# Design review: a minibinder against bacterial dihydrodipicolinate reductase

Target sequence: MAERIRVLQYGLGPIGCAVARHVVERPGLELVGGVDIDPAKAGRDVGEVIGLGRPLGFPVAATLARFLERAEADVALHTTHSYFDLFHRQILELLEAGLDVVSSSEELTFPWLAHPEEAAEIDAAARRVGRRVLATGVNPGFLMDFLPLALTAICQQVEHIEVRRVINASNRRGPFQRKIGCGMTVEEFRARVEAGRLGHVGLRESAGMVLHTLGKRWQRYEEKIEPVVAERHFRTAYVEVQPGQVRGLRQEARVYTEEGEFLALTFMALLEAEEEGDTIRLSGRPDLEVRLQGTNGDIATAAILVNAIPRVREAPPGLWTMRDLPVVTVLRDMDNITQPGSCFHDGHRPCAPEGTQPATSHLRRRKFPWNSRY

Starting binder, 64 residues: MKDEKRSYANGPMVEKMIKKYLPGYSDEERNKLFFEWMQDSGLNKNMLLEEEDFKDLAEFVKEK

Folding the sequences together gives this model.
Amino acid sequence: MAERIRVLQYGLGPIGCAVARHVVERPGLELVGGVDIDPAKAGRDVGEVIGLGRPLGFPVAATLARFLERAEADVALHTTHSYFDLFHRQILELLEAGLDVVSSSEELTFPWLAHPEEAAEIDAAARRVGRRVLATGVNPGFLMDFLPLALTAICQQVEHIEVRRVINASNRRGPFQRKIGCGMTVEEFRARVEAGRLGHVGLRESAGMVLHTLGKRWQRYEEKIEPVVAERHFRTAYVEVQPGQVRGLRQEARVYTEEGEFLALTFMALLEAEEEGDTIRLSGRPDLEVRLQGTNGDIATAAILVNAIPRVREAPPGLWTMRDLPVVTVLRDMDNITQPGSCFHDGHRPCAPEGTQPATSHLRRRKFPWNSRY
Amino acid sequence: MKDEKRSYANGPMVEKMIKKYLPGYSDEERNKLFFEWMQDSGLNKNMLLEEEDFKDLAEFVKEK
């Protein structure tokens, strides 16, 4: 209780640096290291590398092994954005070092559909070493999966779920406008989609989480990425779009059960969108509609990764998803949990999972990890 | 999936381009400015970045 959770930042690209800065701001967390293979970063002070504006007094380690020679951590924030094959090995390495893992990998948020063997391997490794793995973010991880699921708790019957995310691209800078296809011909747009250079990753994982949780057997999954074609001229500070050219994109995933379409997930980003925001519609008994505005994708993803840390550490060993954990919330100031009974959940876990809190996990502060039997 | 198709905000190309288009800054300043630019632009880690995008990063920094 009095000790802060020791956090290792694994991956110090710009996103990882932002996540690490957020860790430093939290009183209940202690950033104890950073790992990045980039030789331009290794050996430099982590505080300088993450843009904190002051040193933290420890260097970036080129590898996990080099970090472990000098320090200990309880959990790793894994933000390297590689293909599944590479991050899968990184997750296993972190687990074998005795760390819990919270990852930003989209495909790991619900990996059993696309990567069942690798998911089983991660789960088995986590159980063997007494640790936990979660992957999350705002989408996938929250908006199109966990939040709709939480809303079903007040429904007597759910026949259809729709989630729509609509972005008005006119309010974004030129790179975003170009990445959603603005100003392309339809042929150029389709070529980029075919090459895997346009679109959102994670709709399949969100769909899998929703249907598995609700006990639905899907018969068919469809996903499409289509251009929104301009019917008139559009102009921003960055692009000019003629009629017949691409104004934006529409990406949809649809899941069908024996009873018909059960789930529709839609991402739209286009110039001068009439509706901006996130909408969740549940059809059944009753019908419900929820609208969310103001979500910022990367800020919210950094927030949810850090906010998940306590819940991951409380979970039994294994590979988990956002639907498996007690509610993830904004972190509290740990100084406010000094009085008995002030937090309903504080200190009342029925039991720790096997190996969750072995006596050895408290042997050393970060300064002496390599001198322990660890 | 292959790294060259999905290697985005944390790839070596990105760090090379940040140095090229923000030459008067330290590495920590570059990373902070890049993240701010990503946030303000609405870009996310799932989007492929190309060299032309970093010209906008340079303009973003001038505007600050």
């Amino acid at each position: 209780m009095a000790e802060r959770i020791r956090v290792l930042q694994y991956g110090l690209g710009p996103i990882g640096c932002a996540v690490a800065r957020h860790v430093v701001e939290r009183p209940g967390l202690e950033l104890v290291g950073g790992v990045d293979i980039d030789p331009a970063k290794a050996g430099r002070d982590v505080g300088e590398v993450i843009g904190l504006g002051r040193p933290l007094g420890f260097p970036v380690a080129a590898t996990l092994a080099r970090f472990l020679e000098r320090a200990e951590a309880d959990v790793a924030l894994h933000t390297t954005h590689s293909y599944f094959d590479l991050f899968h090995r990184q997750i296993l390495e972190l687990l074998e070092a005795g760390l819990d893992v919270v990852s930003s990998s989209e495909e790991l948020t619900f990996p059993w559909l696309a990567h069942p063997e690798e998911a089983a391997e991660i789960d088995a490794a986590a159980r063997r070493v007494g640790r936990r793995v979660l992957a999350t973010g705002v989408n996938p991880g929250f908006l199109m999966d966990f939040l709709p699921l939480a809303l079903t708790a007040i429904c007597q019957q759910v026949e259809h779920i729709e989630v729509r995310r609509v972005i008005n691209a006119s309010n974004r800078r030129g790179p975003f406008q170009r990445k959603i296809g603005c100003g392309m011909t339809v042929e150029e747009f389709r070529a980029r989609v075919e090459a895997g250079r346009l679109g959102h990753v994670g709709l399949r994982e969100s769909a899998g989480m929703v249907l598995h949780t609700l006990g639905k057997r899907w018969q068919r999954y469809e996903e499409k990425i289509e251009p929104v074609v301009a019917e008139r001229h559009f102009r921003t500070a960055y692009v000019e779009v003629q009629p017949g050219q691409v104004r934006g994109l529409r990406q949809e995933a649809r899941v069908y059960t024996e009873e018909g379409e059960f789930l529709a997930l839609t991402f739209m980003a286009l110039l001068e969108a009439e509706e901006e925001g996130d909408t969740i519609r549940l059809s059944g008994r009753p019908d419900l509609e929820v609208r969310l505005q103001g979500t910022n994708g990367d800020i919210a993803t950094a927030a949810i990764l850090v906010n998940a840390i306590p819940r991951v550490r409380e979970a039994p060993p294994g590979l988990w998803t956002m639907r498996d954990l007690p509610v993830v919330t904004v972190l509290r100031d740990m100084d406010n949990i000094t009085q008995p009974g002030s937090c309903f959940h504080d200190g009342h876990r029925p039991c720790a999972p096997e190996g969750t809190q072995p006596a050895t996990s408290h042997l050393r502060r970060r300064k002496f990890p390599w001198n322990s039997r660890y | 999936m292959k790294d060259e198709k999905r290697s985005y905000a944390n790839g070596p190309m990105v760090e090379k381009m940040i140095k090229k288009y923000l030459p008067g800054y330290s590495d920590e300043e570059r990373n902070k400015l890049f993240f701010e630019w990503m946030q303000d632009s609405g870009l996310n880690k799932n989007m492929l970045l190309e060299e032309e995008d970093f010209k906008d990063l340079a303009e973003f920094v001038k505007e600050k």

The site on the reductase combined nonpolar patches at P14–I15 and P175–F176 with acidic E106 and many basic residues, including K41, R44, R173, R178, K179, R192 and R197. The binder had three helices and also met the target through its loops.

All structures and binding effects here were computed, and confirming them would take experiments. Each variant was built from and compared with the parent sequence, meaning the best design up to that point.

## 1. K2R and F60D

With K2R and F60D engineered in, the binder was predicted to be a far looser partner, so neither was kept. In the parent sequence, K2 lay against target Y83 and F60, in helix 3, against target R173. Aspartate would remove the broad surface covering that arginine, but the variant could not be placed reliably, leaving the cause unresolved.

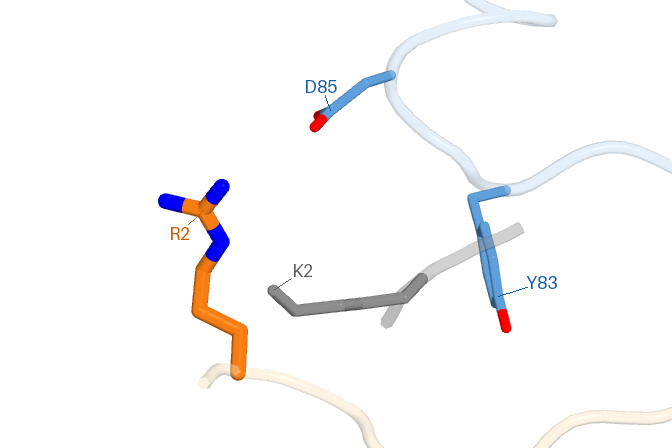
K2R overlaid on the earlier pose near target Y83 and D85, with the old side chain gray, the new one orange and target residues blue. These views use one predicted model apiece and draw its polar contacts as dashes; a bond that most other predictions lack is treated as absent in the text.

## 2. A9L and N31D

The binder bearing A9L and N31D was modelled as engaging the target less tightly than the parent sequence, which was retained. Loop residue A9 had only grazed target I15, while N31 in helix 2 brushed target P14, C17 and V49. No dependable pose emerged to show whether added bulk or added charge was responsible.

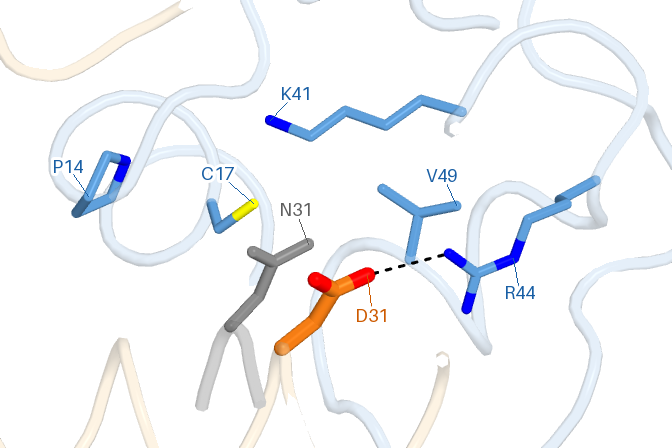
N31D among target P14, C17, K41, R44 and V49.

## 3. N10D

With N10D applied, predicted binding was enhanced, and the substitution was carried forward. This loop residue traded a hydrogen bond to the backbone of target T79 for one to the backbone of target I15. Both D10 and binder A9 now rested against I15, which lies in the first turn of a helix. Such turns expose backbone NH groups, which probably suited the carboxylate.

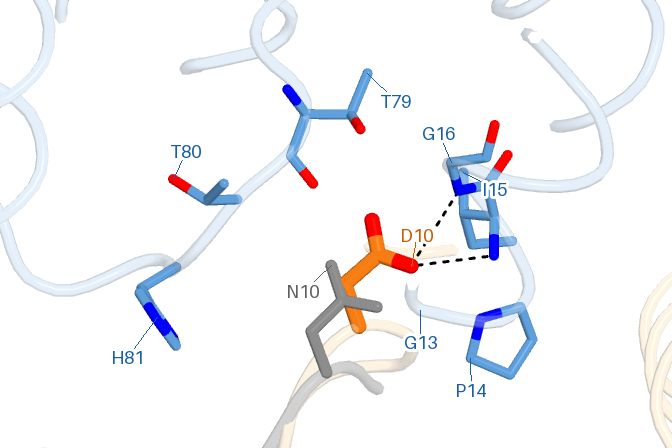
N10D with target G13 to G16 and T79 to H81.

## 4. R6E and E15Q

Introducing R6E and E15Q gave a tighter predicted partner, which became the parent sequence. Loop residue R6 had by now settled beside target R197, a like charge, whereas E6 formed salt bridges with target R192 and R197. In helix 1, Q15 gave up a salt bridge to target K41 but still touched it, and no longer put negative charge near target D38. Relief of repulsion at either position could explain the gain.

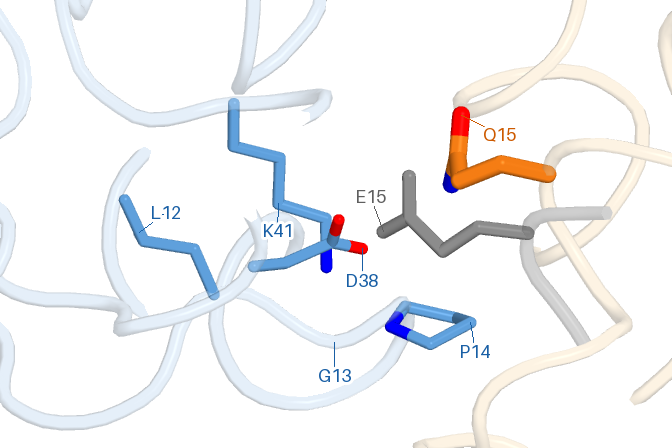
E15Q beside target P14, D38 and K41.

## 5. E6D

The E6D variant was computed to engage the target less tightly and was set aside. Binder E6 had paired with target R192 and R197, but D6 made no lasting contact. Since the charge was unchanged, the likely problem was reach: aspartate is one methylene shorter.

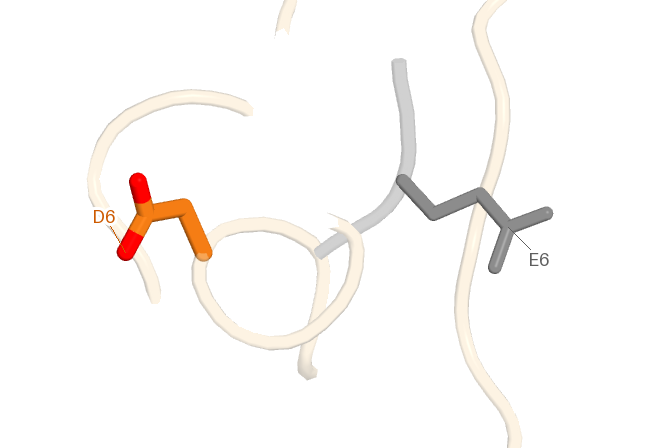
E6D, with the earlier binder overlaid on the new pose.

## 6. N46M

With N46M applied, predicted binding was greatly reduced, so asparagine stayed. From the loop between helices 2 and 3, binder N46 had hydrogen-bonded to target S82 and E106. Methionine merely leaned on target E106 and V201, suggesting that nonpolar contact could not replace a polar interaction here.

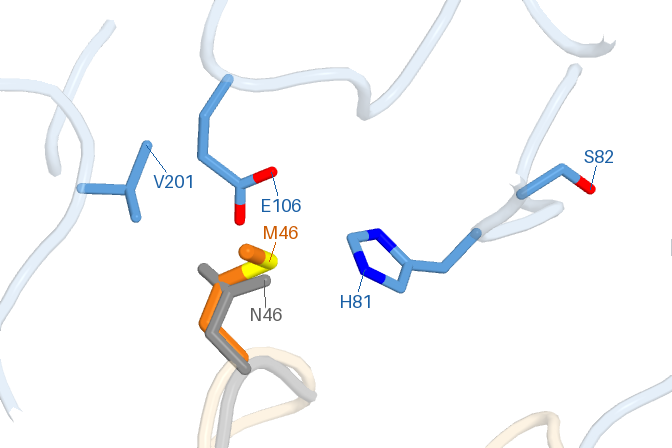
N46M among target H81, S82, E106 and V201.

## 7. V14T and F35L

Engineering in V14T and F35L made the binder a tighter partner in the prediction, and both were kept. In helix 2, F35 had touched target P14, A18 and D298, while the smaller leucine settled on P14 and I15. Binder position 14, in helix 1, had no persistent contact before or after. Leucine may have fitted the nonpolar patch better, although neither substitution was tested alone.

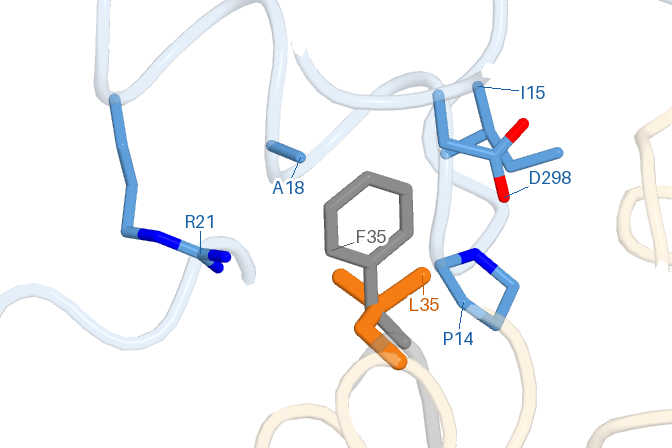
F35L with target P14, I15, A18 and D298.

## 8. D27E and K45F

The binder bearing D27E and K45F was expected to hold the target less tightly, and the parent sequence stood. In helix 2, E27 preserved the salt bridge to target R44. Loop residue F45 contacted target I15, H81, D298 and T301, but lacked the lysine's salt bridge to E106 and hydrogen bond to the S104 backbone. That polar loss seemed the likelier cause, though D27E could have contributed.

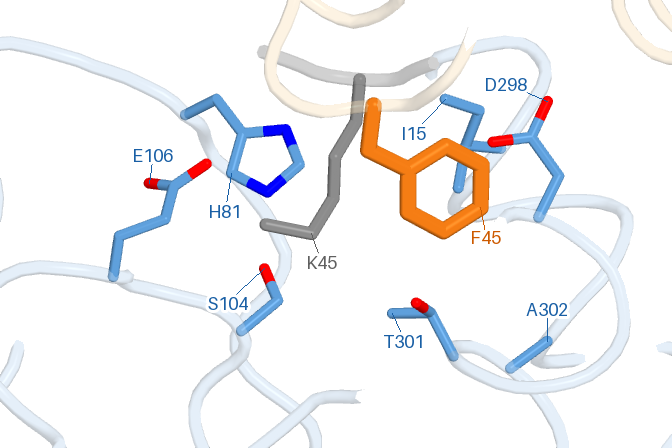
K45F among target I15, H81, S104, E106, D298 and T301.

## 9. D10S, F34L and L48N

With D10S, F34L and L48N applied, computed binding fell sharply, and all were discarded. Binder D10 had hydrogen-bonded to the backbone of target I15 and G16, F34 in helix 2 had covered target P14, and the backbone of loop residue L48 had bonded to target K179. The variant's placement was too uncertain to tell which change mattered.

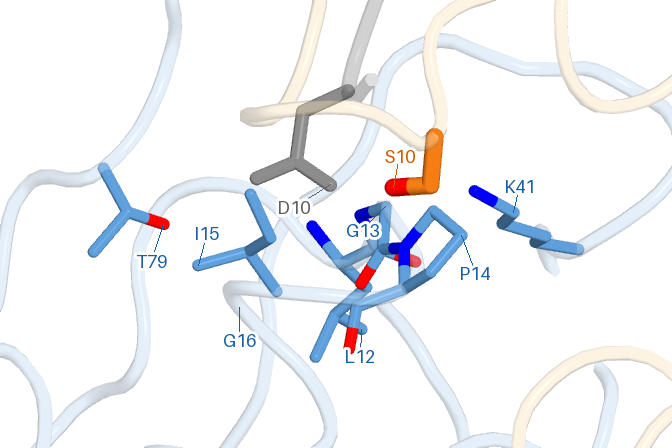
D10S overlaid on the earlier pose, near target L12 to G16.

## 10. E6D, D10N and Q15A

Combining E6D, D10N and Q15A produced a far looser predicted partner, which was not pursued. Binder D6 lost the salt bridge to target R197, and N10 lost the hydrogen bonds to the backbone of target I15 and G16. Binder A15 no longer reached target K41 and only skimmed A40. E6D had already been unfavorable alone, and the other losses plausibly compounded it.

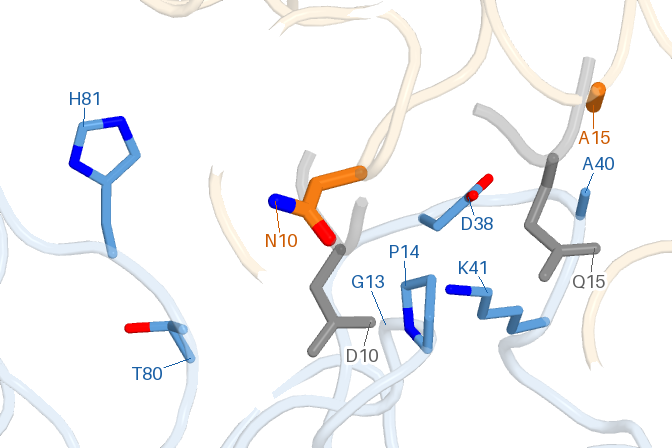
D10N and Q15A with target G13, P14, A40, K41 and T80.

## 11. E28L and N46R

The binder bearing E28L and N46R was modelled as engaging about as tightly as the parent sequence, which remained in place. In helix 2, L28 kept contact with target E48 and G51 and added V49. Binder R46 replaced a hydrogen bond to target E106 with salt bridges to E106 and E107. These gains may have been offset as binder D10 and L35 stopped packing against target I15.

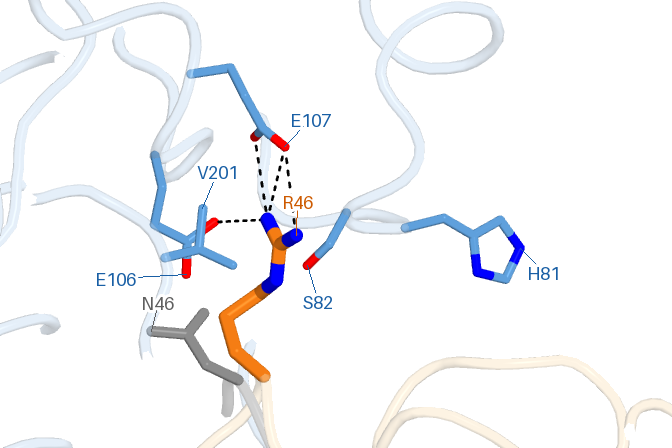
N46R beside target S82, E106, E107 and V201.

## 12. E6Y

With E6Y applied, predicted binding was roughly maintained, and glutamate was retained. Tyrosine lay against target R197 in place of the salt bridge, while several contacts shifted elsewhere. Aromatic rings can interact favorably with arginine. Together with E6D, this suggested that reaching R197 with a compatible group mattered more than negative charge itself.

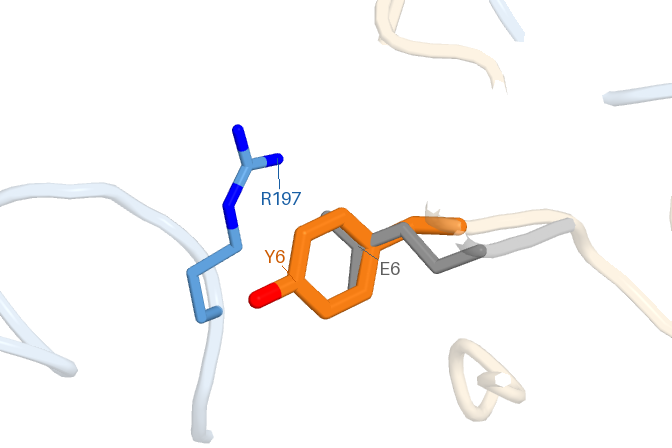
E6Y next to target R197.

## 13. A9Y

Building in A9Y made the binder a looser partner by computation, so alanine stayed. Both residues touched target I15, but with tyrosine present, neighboring D10 lost its packing against target G13 and I15 and its hydrogen bond to the I15 backbone. The large ring probably displaced the loop from the target helix.

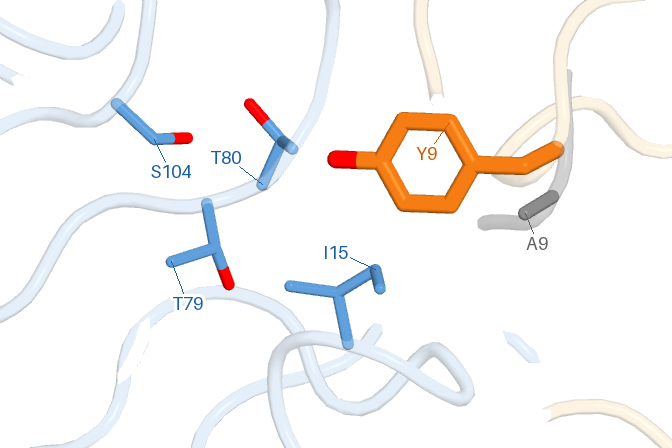
A9Y among target I15, T79, T80 and S104.

## 14. D10V

The D10V variant was predicted to engage far less tightly and was dropped. Valine's side chain cannot accept the hydrogen bonds that D10 took from target I15 and G16, and it found no stable contact of its own. The salt bridge from binder E6 to target R197 also disappeared, suggesting that D10 helped position the surrounding loop.

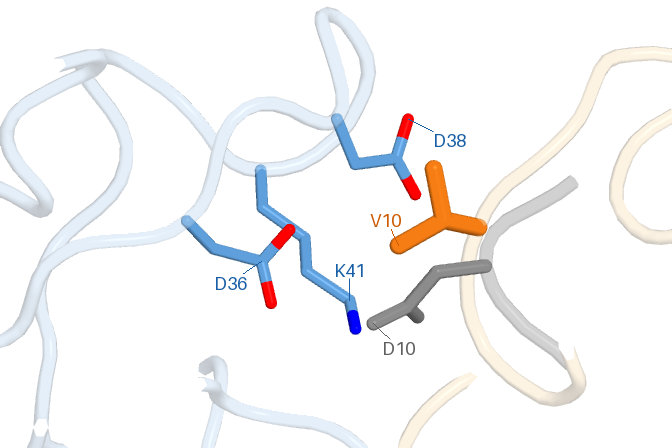
D10V near target D36, D38 and K41, with the earlier binder overlaid on the new pose.

## 15. M13F, N44S and N46D

With M13F, N44S and N46D applied, modelled binding was enhanced, and all three were adopted. Binder position 13, in helix 1, remained without sustained contact, and loop residue S44 gained only a glancing one with target D298. Binder D46 exchanged the hydrogen bond to target E106 for one to the V201 backbone, despite sitting near the negative charge of E106. Elsewhere, binder Q15 gained a hydrogen bond to target K41. These mixed changes did not single out a cause.

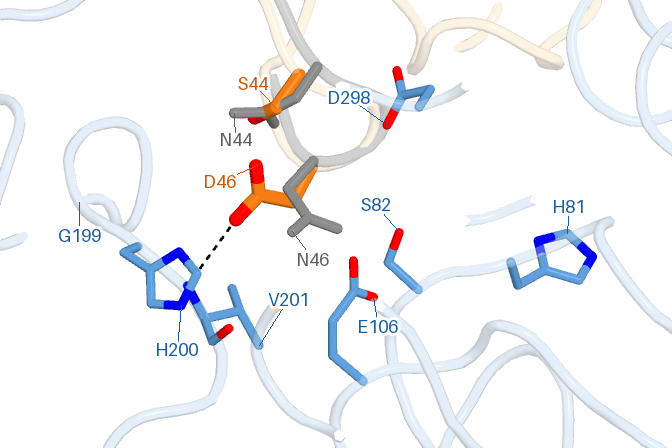
N46D and N44S with target S82, E106, V201 and D298.

## The resulting design

Variant 15 was the best overall, with far better predicted binding than the start. It carried R6E, N10D, M13F, V14T, E15Q, F35L, N44S and N46D.

Final sequence: MKDEKESYADGPFTQKMIKKYLPGYSDEERNKLFLEWMQDSGLSKDMLLEEEDFKDLAEFVKEK

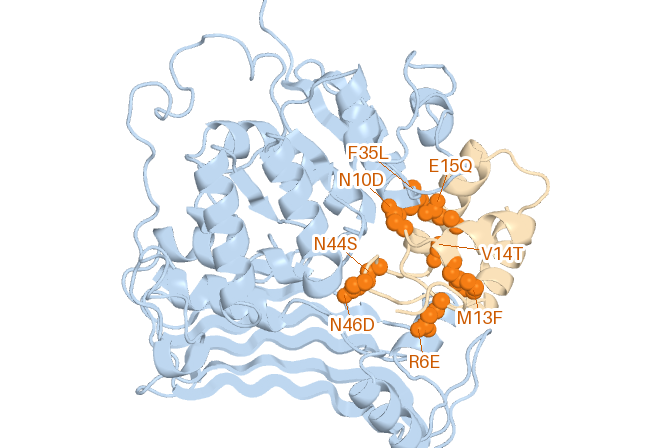
The final complex, with the target pale blue, the binder pale orange and side chains that differ from the start as orange spheres.

## What this target wants

The predictions most clearly favored aspartate at binder position 10, bonded to the backbone of target I15 and G16, with a small neighbor at 9. Position 6 did best with glutamate or tyrosine, both long enough to reach target R197. Position 46 accommodated polar side chains of differing charge. Lysine at 45, facing target S104 and E106, leucine at 35 and glutamine at 15 were also favored, though only on evidence from combined substitutions.

The final model also rested on binder F34 against target P14, and on binder W37, L43 and M47 over target P175–F176. The binder's acidic D27, E50, D53, D56 and E63 paired with the site's basic residues. None of these positions was varied alone.

The predictions argued against shortening position 6 to aspartate, adding bulk at 9, removing the carboxylate at 10, and placing a nonpolar side chain at 46 or, less certainly, 45.